# Mutating a nanobody against a deazaflavin-dependent oxidoreductase

Our target was a nitroreductase family deazaflavin-dependent oxidoreductase from Streptomycetaceae.

Target sequence: MSERLQRNQLVIDEFRSAGGVVGGDFAGTPLLLLTTTGARTGEQHTMPLLYLKDGERLVVFGANGGREHHPGWYHNLLADPSALVEIGKGSFKVTAAATEGEERARLWAQQLPLTPYFADFATRAGSRIIPVVVLTRSDV

Starting nanobody, numbered sequentially: QVQLQESGGGLVQPGGSLRLSCAASGSISRFSPMGWYRQPPGKQREWVATILLSGRTFYADSVKGRFAISRDNAKNTVYLQMNDLKPEDTAVYYCNAVRGQDPSWGQGTQVTVSS

The predicted pose of the binder on its target:
């Protein structure tokens, strides 16, 4: 298991045991767990992601630390936009939709003051446009 | 919300150094991203540096190698060491702390770099 995967698992374990509260670099940060279906494997993959609340919608960012390729969870959502979100002690199903144009620009501009180093990530990503993905609750 | 107060600004010659401090009214261990912005005369506020609770740091390209951000959680203070200052570093410097979607801002401290 890679060092990155091991760190993600520790965050997931803390999240679930503490009702969505995670310390360290996530202290004070709105955090969710996103579970997607692997595009190649069909297996479930869970990632901790910071999110922006936009009315009733949740917004996540495919920054991937500024790497030049999209994160695996984004590829998974392109293949199957159905996902599970855990926030706090609750969980619910969502449908994911990537944003473009003015909506992407608005959401990106809302996030930057909260995580200004995303600007550095965007530069390091080169020609890759960091996805800004809206998650809308789908289970009623 | 946390109240933030910057200090340490002033007038300095090019090539000089200043150390800015940002004192918080309460514990900063509840805030992972804390940082510095600056607003040059007649320009928009721009990001300078961010430090996370682990001590991970990020810098704007214009200040990399010259500025160093640090935090002392026991003293509830964030610092910005500014070295090799240039006239284009002239600005009001603001500290911020982020929790949720509500950033907290200080009132700012003026840094002027002129010969």
């Amino acid at each position: 298991m890679s060092e990155r995967l091991q760190r993600n698992q520790l965050v997931i374990d803390e999240f679930r045991s503490a009702g969505g509260v995670v310390g360290g670099d996530f202290a004070g940060t709105p955090l969710l767990l996103l579970t997607t279906t692997g595009a190649r494997t069909g297996e479930q993959h869970t990632m901790p992601l910071l999110y922006l609340k936009d009315g009733e919608r949740l917004v996540v960012f495919g920054a991937n630390g500024g790497r030049e390729h999209h994160p695996g969870w984004y590829h998974n959502l392109l293949a199957d936009p159905s996902a599970l979100v855990e926030i706090g002690k609750g969980s619910f199903k969502v449908t994911a939709a990537a944003t473009e144009g003015e909506e992407r620009a608005r959401l990106w501009a809302q996030q930057l003051p909260l995580t200004p180093y995303f600007a550095d990530f965007a530069t390091r990503a080169g020609s890759r446009i960091i996805p800004v993905v809206v998650l809308t609750r789908s289970d009623v | 919300q946390v109240q933030l107060q910057e200090s340490g600004g002033g007038l300095v010659q090019p090539g000089g150094s200043l150390r800015l401090s940002c004192a918080a009214s309460g514990s900063i261990s509840r805030f992972s991203p804390m940082g510095w912005y600056r607003q040059p005369p007649g320009k928009q506020r721009e990001w300078v540096a961010t430090i996370l609770l682990s001590g991970r740091t990020f810098y704007a390209d214009s200040v990399k190698g010259r500025f160093a951000i640090s935090r002392d959680n026991a003293k509830n203070t964030v610092y910005l060491q500014m070295n090799d200052l240039k006239p284009e570093d002239t600005a009001v410097y603001y500290c911020n702390a982020v929790r949720g979607q509500d950033p907290s801002w200080g009132q700012g401290t003026q840094v002027t770099v002129s010969s």

Every structure, and every verdict on whether binding rose, fell or held, was computed rather than measured.

## p.Thr50Leu/p.Ser54Tyr/p.Val98Trp

We began with p.Thr50Leu/p.Ser54Tyr/p.Val98Trp, which reduced predicted binding relative to the starting nanobody. In CDR2, Leu50 added contact with target Pro116, and in CDR3, Trp98 reached target Pro113. But Tyr54 gave up serine's hydrogen bonds to target Asp25, the pose shifted, and binder Ser32 lost its hydrogen bonds to the same loop. Those polar losses may have outweighed the extra packing.

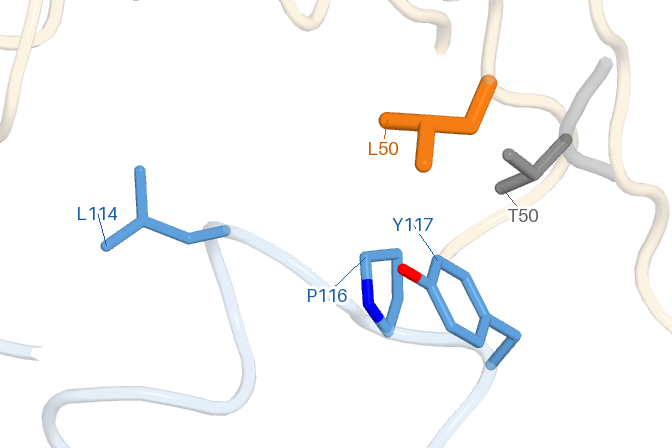
Here is p.Thr50Leu, with the old side chain gray, the new one orange, and target Leu114, Pro116 and Tyr117 blue. Only one of the repeated predictions is pictured each time, with dashes for its possible hydrogen bonds; the text counts only contacts that most of the models share.

## p.Thr50Phe

With p.Thr50Phe alone, predicted binding was essentially unchanged. Threonine had rested against target Tyr117, whereas the ring lay on neighboring Pro116, apparently an even trade. Binder Ser32 again lost its hydrogen bonds, suggesting that they were dispensable or compensated for. The starting nanobody remained the current lead.

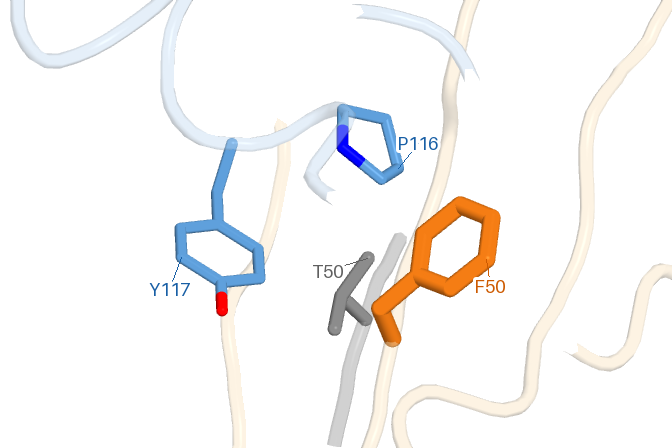
This view shows p.Thr50Phe with target Pro116 and Tyr117.

## p.Phe58Met

The p.Phe58Met candidate underperformed in silico. In CDR2, Phe58 had nestled against target Tyr117 and Phe121, but methionine kept only Tyr117. A flat ring probably suited this aromatic patch better than a flexible chain. Elsewhere, binder Ser32 lost its hydrogen bonds, while binder Arg56 gained a salt bridge to target Asp25.

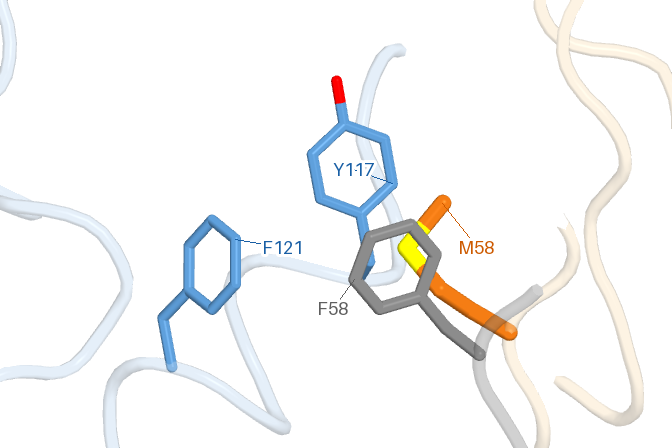
Target Tyr117 and Phe121 are drawn beside p.Phe58Met.

## p.Leu53Asn

Also in CDR2, p.Leu53Asn improved predicted binding. Leucine had touched target Gly24 while its backbone hydrogen-bonded to target Asp25. Asparagine preserved those interactions and added a hydrogen bond to the backbone of Gly24. Glycine leaves the main chain accessible, which plausibly favored a small amide over a hydrocarbon. This candidate became the current lead.

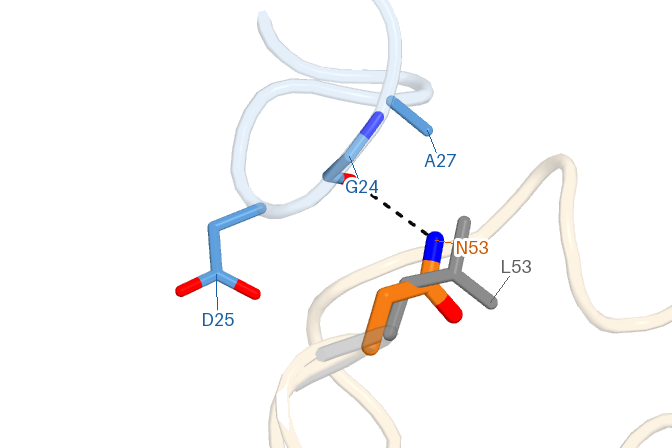
Here p.Leu53Asn appears with target Gly24, Asp25 and Ala27.

## p.Gln101Arg

Over in CDR3, p.Gln101Arg was predicted to diminish binding sharply. Glutamine had lain against the target's Leu52, Lys53 and Leu114, hydrogen-bonding to the Lys53 backbone. Arginine retained only Leu114, and binder Arg30 lost its backbone hydrogen bond to target Gly28. With nothing gained in return, letting go of the target strand was probably costly.

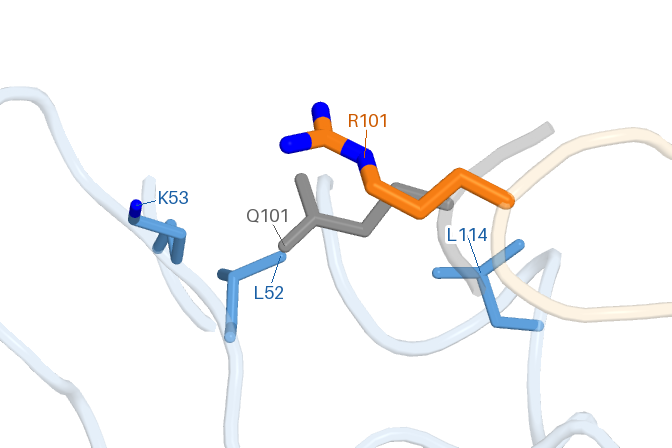
We see p.Gln101Arg alongside target Leu52, Lys53 and Leu114.

## p.Phe31Glu/p.Pro33Phe/p.Phe58Asn

The combination p.Phe31Glu/p.Pro33Phe/p.Phe58Asn made a far poorer predicted binder. No reliable pose emerged, so we could reason only from the old contacts. Phe31 and Pro33 in CDR1 had merely grazed the target, whereas Phe58 had engaged its aromatic patch. Losing that ring or crowding position 33 might have contributed.

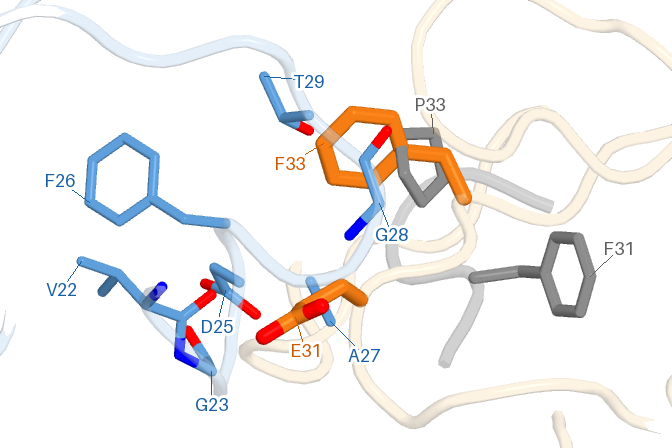
Laid onto the earlier design's pose, p.Pro33Phe and p.Phe31Glu appear with target Val22, Gly23 and Asp25 through Thr29.

## p.Arg30Ser

The predicted effect of p.Arg30Ser was neutral. This CDR1 position bonded to target Gly28 backbone to backbone, and serine did so too. The long, charged side chain therefore seemed to add little, although it stayed in the current lead.

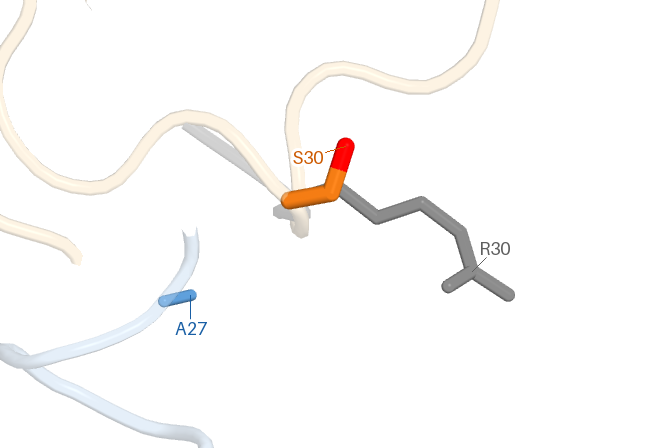
This is p.Arg30Ser beside target Ala27.

## p.Pro33Asn/p.Phe58His/p.Gln101Arg

Next came p.Pro33Asn/p.Phe58His/p.Gln101Arg, which outperformed the current lead in silico. Where proline had hardly made contact, Asn33 hydrogen-bonded to the backbone of target Leu114 and leaned on Tyr117. His58 kept a ring against target Tyr117 and Phe121 while adding a hydrogen bond to Asp120, and framework Trp47 gained packing along the same helix.

Arg101 again held only target Leu114, and binder Arg30 and Ser32 lost hydrogen bonds. Since arginine had been harmful alone, the gain presumably came from Asn33, His58 or their combination. All three mutations were carried forward.

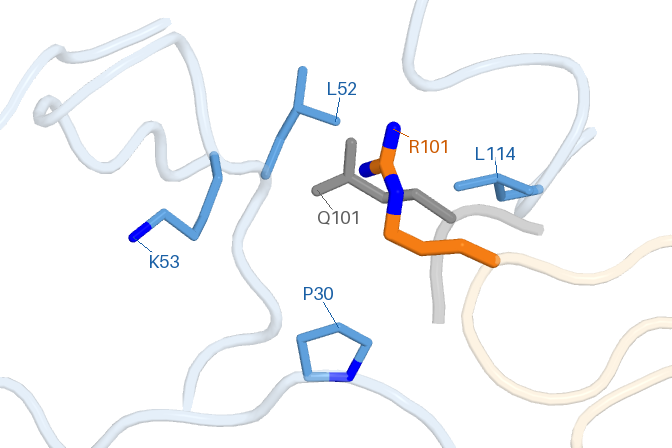
Target Pro30, Leu52, Lys53 and Leu114 are shown with p.Gln101Arg.

## p.Ser32Pro/p.Leu52Asn/p.Asn53Leu

Predicted binding was greatly reduced by p.Ser32Pro/p.Leu52Asn/p.Asn53Leu. Binder Leu52 had spanned target Asp25 and Tyr117, with binder Ser32 and Asn53 beside the Asp25 loop. Proline could have constrained CDR1, and asparagine removed hydrophobic surface at position 52. The candidate could not be placed with confidence, however, so the cause stayed uncertain.

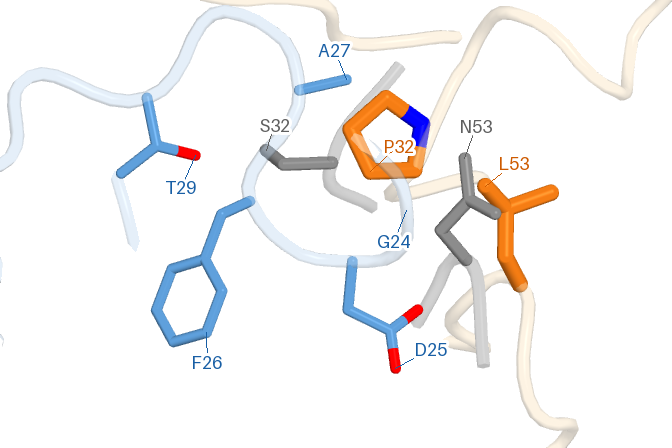
Here are p.Ser32Pro and p.Asn53Leu with target Gly24 through Ala27 and Thr29.

## p.Arg30Ser/p.Leu52Phe/p.Gly100Val

For p.Arg30Ser/p.Leu52Phe/p.Gly100Val, the predicted effect was strongly negative. Position 30 made little contact before or after, and Phe52 kept leucine's partners. In CDR3, though, Gly100's backbone hydrogen bond to target Gly28 gave way to simple packing by valine, and binder Asn33 lost its bond to target Leu114. A branched side chain may have hindered the close approach that glycine allowed, although this mutation was never tested alone.

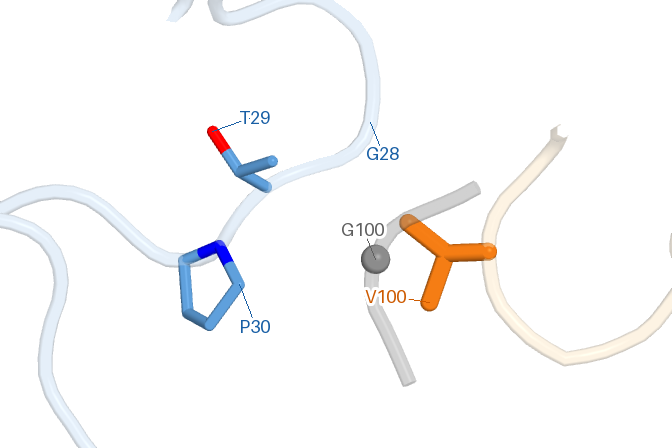
This close-up shows p.Gly100Val with target Gly28, Thr29 and Pro30.

## p.Thr50Leu/p.Ser54Phe/p.Val98Leu

The p.Thr50Leu/p.Ser54Phe/p.Val98Leu candidate underperformed badly in silico and yielded no trustworthy pose. Previously, Thr50 had skimmed target Pro116 and Tyr117, Val98 had met target Leu114, and Ser54 had hydrogen-bonded to target Asp25. Phenylalanine had no hydroxyl to offer that carboxylate, a plausible liability, but added bulk at the other positions could also have mattered.

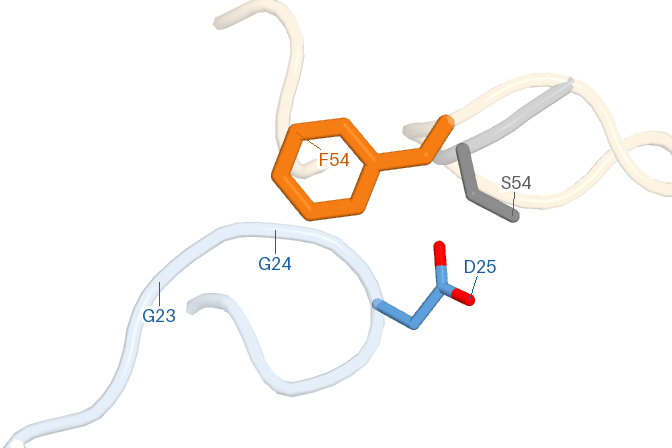
Superimposed on the earlier design's pose, p.Ser54Phe is shown with target Gly23, Gly24 and Asp25.

## p.Pro103Leu

Toward the end of CDR3, p.Pro103Leu was predicted to boost binding. Proline had scarcely reached target Leu114, while the longer leucine covered both Pro113 and Leu114, probably burying more hydrophobic surface. Binder Ser32 also regained its backbone bond to target Ala27 and settled against Gly28 and Thr29, although binder Leu52 and Asn53 shed some contacts with that loop. Leu103 joined the current lead.

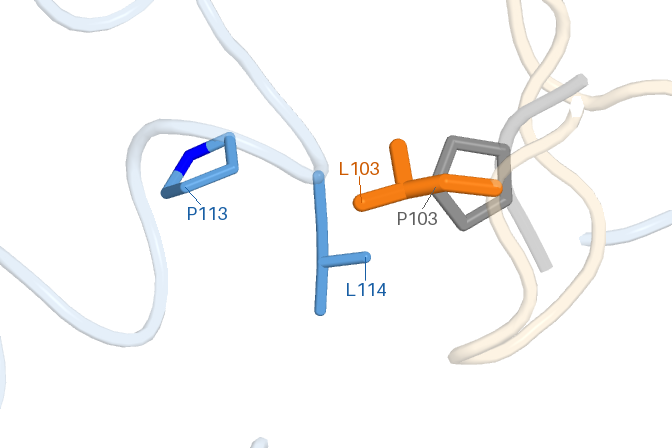
We see p.Pro103Leu next to target Pro113 and Leu114.

## p.Arg101His

Introducing p.Arg101His left predicted binding about the same. Arginine had by now only brushed the target, whereas histidine contacted target Pro30, Tyr51 and Lys53 and hydrogen-bonded to the Tyr51 backbone. Binder Asn33 slipped off target Tyr117, but the contacts did not clearly explain the lack of benefit. Arg101 was retained.

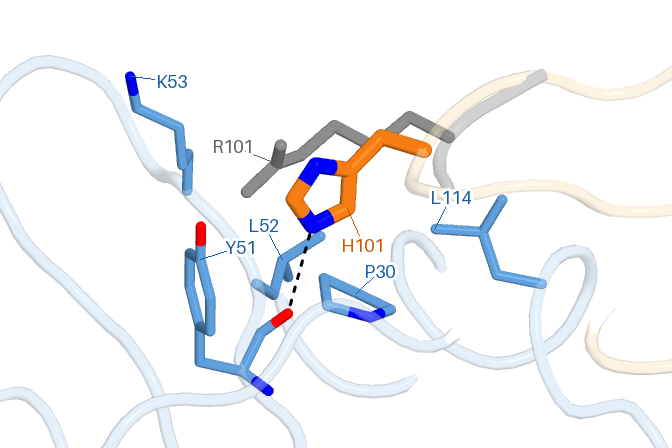
Here p.Arg101His is drawn with target Pro30, Tyr51, Leu52, Lys53 and Leu114.

## p.Phe31Gln/p.Leu52Ile/p.Asn53Arg

With p.Phe31Gln/p.Leu52Ile/p.Asn53Arg, we had a much poorer predicted binder. Gln31 found no lasting partner, and Ile52 stayed on target Tyr117. Arg53 rested on target Ala27 and gave up asparagine's hydrogen bond to Gly24, while binder Ser32 lost its hold on target Ala27 through Thr29. A disturbed fit along this loop seemed likely, though no single mutation could be blamed.

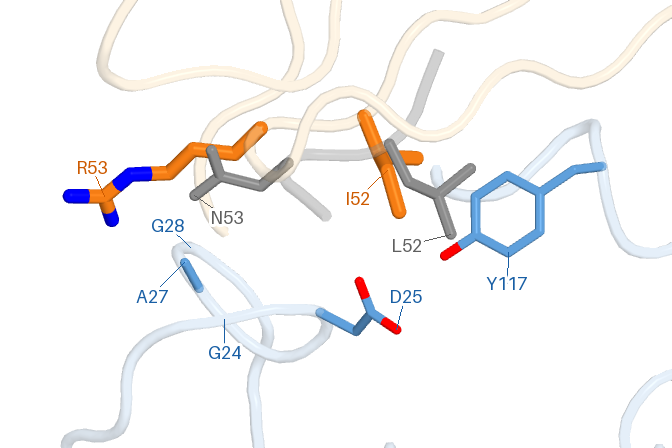
Target Gly24, Asp25, Ala27, Gly28 and Tyr117 accompany p.Asn53Arg and p.Leu52Ile.

## p.Asn53Tyr

On its own, p.Asn53Tyr reduced predicted binding. The ring lay across target Gly24 and Ala27 without asparagine's bond to the backbone. Binder Ser32 lost its hydrogen bond too, and binder Asn33 left target Tyr117. New polar links from binder Ser54 and Arg56 to target Asp25 apparently fell short of compensating, again suggesting that a small amide suited position 53.

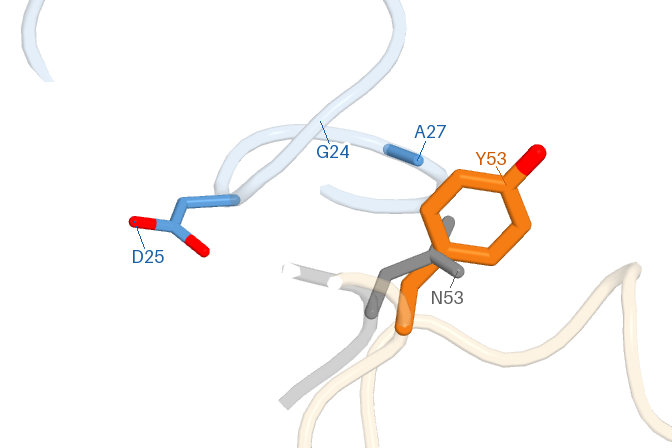
This is p.Asn53Tyr with target Gly24, Asp25 and Ala27.

## p.Phe31Ile

In CDR1, p.Phe31Ile had a negative predicted effect. Both side chains only grazed target Ala27, so direct contacts offered no explanation. Binder Ser32 and Asn53 lost their hydrogen bonds to the target backbone, even as binder Ser54 and Arg56 gained links to target Asp25. Perhaps Phe31 had helped position the neighboring binder residues.

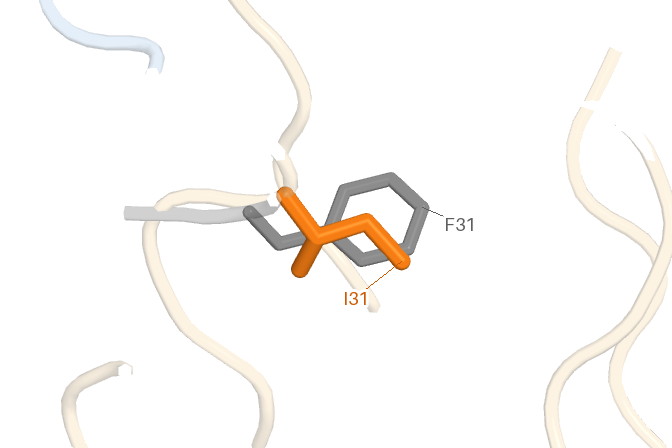
Here is p.Phe31Ile, with no target residue near enough to draw.

## The design with p.Pro33Asn/p.Leu53Asn/p.Phe58His/p.Gln101Arg/p.Pro103Leu

The best design overall carried these five mutations. It was a far better predicted binder than the starting nanobody, and its interface was modelled with confidence.

Final sequence: QVQLQESGGGLVQPGGSLRLSCAASGSISRFSNMGWYRQPPGKQREWVATILNSGRTHYADSVKGRFAISRDNAKNTVYLQMNDLKPEDTAVYYCNAVRGRDLSWGQGTQVTVSS

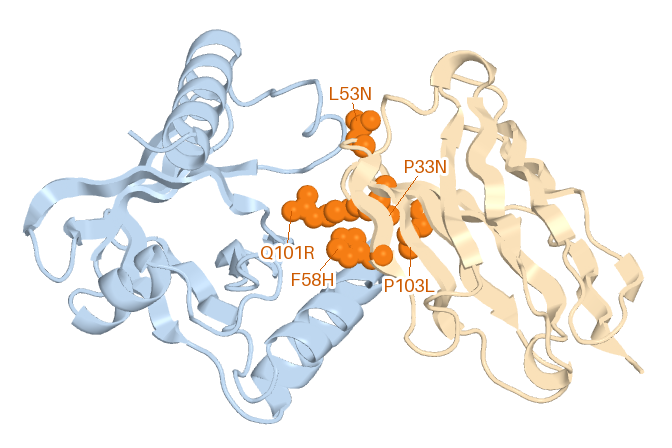
The whole complex shows the target in pale blue, the binder in pale orange, and side chains that differ from the start as orange spheres.

So what did this target want? Along its Pro113 to Phe121 stretch, the predictions favored hydrophobic packing edged with polar contacts. Binder Val98 and Leu103 covered target Leu114, while binder Tyr37, Trp47, Thr50 and Leu52 gathered around target Pro116 and Tyr117. A ring was preferred at binder position 58, and hydrogen-bonding His58 and Asn33 were favored in combination. Binder Lys64 supplied a salt bridge to target Asp120.

Along the target's Gly24 to Thr29 loop, the predictions favored small residues able to bond to its backbone, most clearly binder Asn53 and more tentatively Ser32 and Gly100. They argued against leucine or tyrosine at binder position 53, methionine at 58, isoleucine at 31, and exchanging Gln101 for arginine in isolation. They also discouraged aromatics at 54 and valine at 100, though that evidence came only from combined mutations.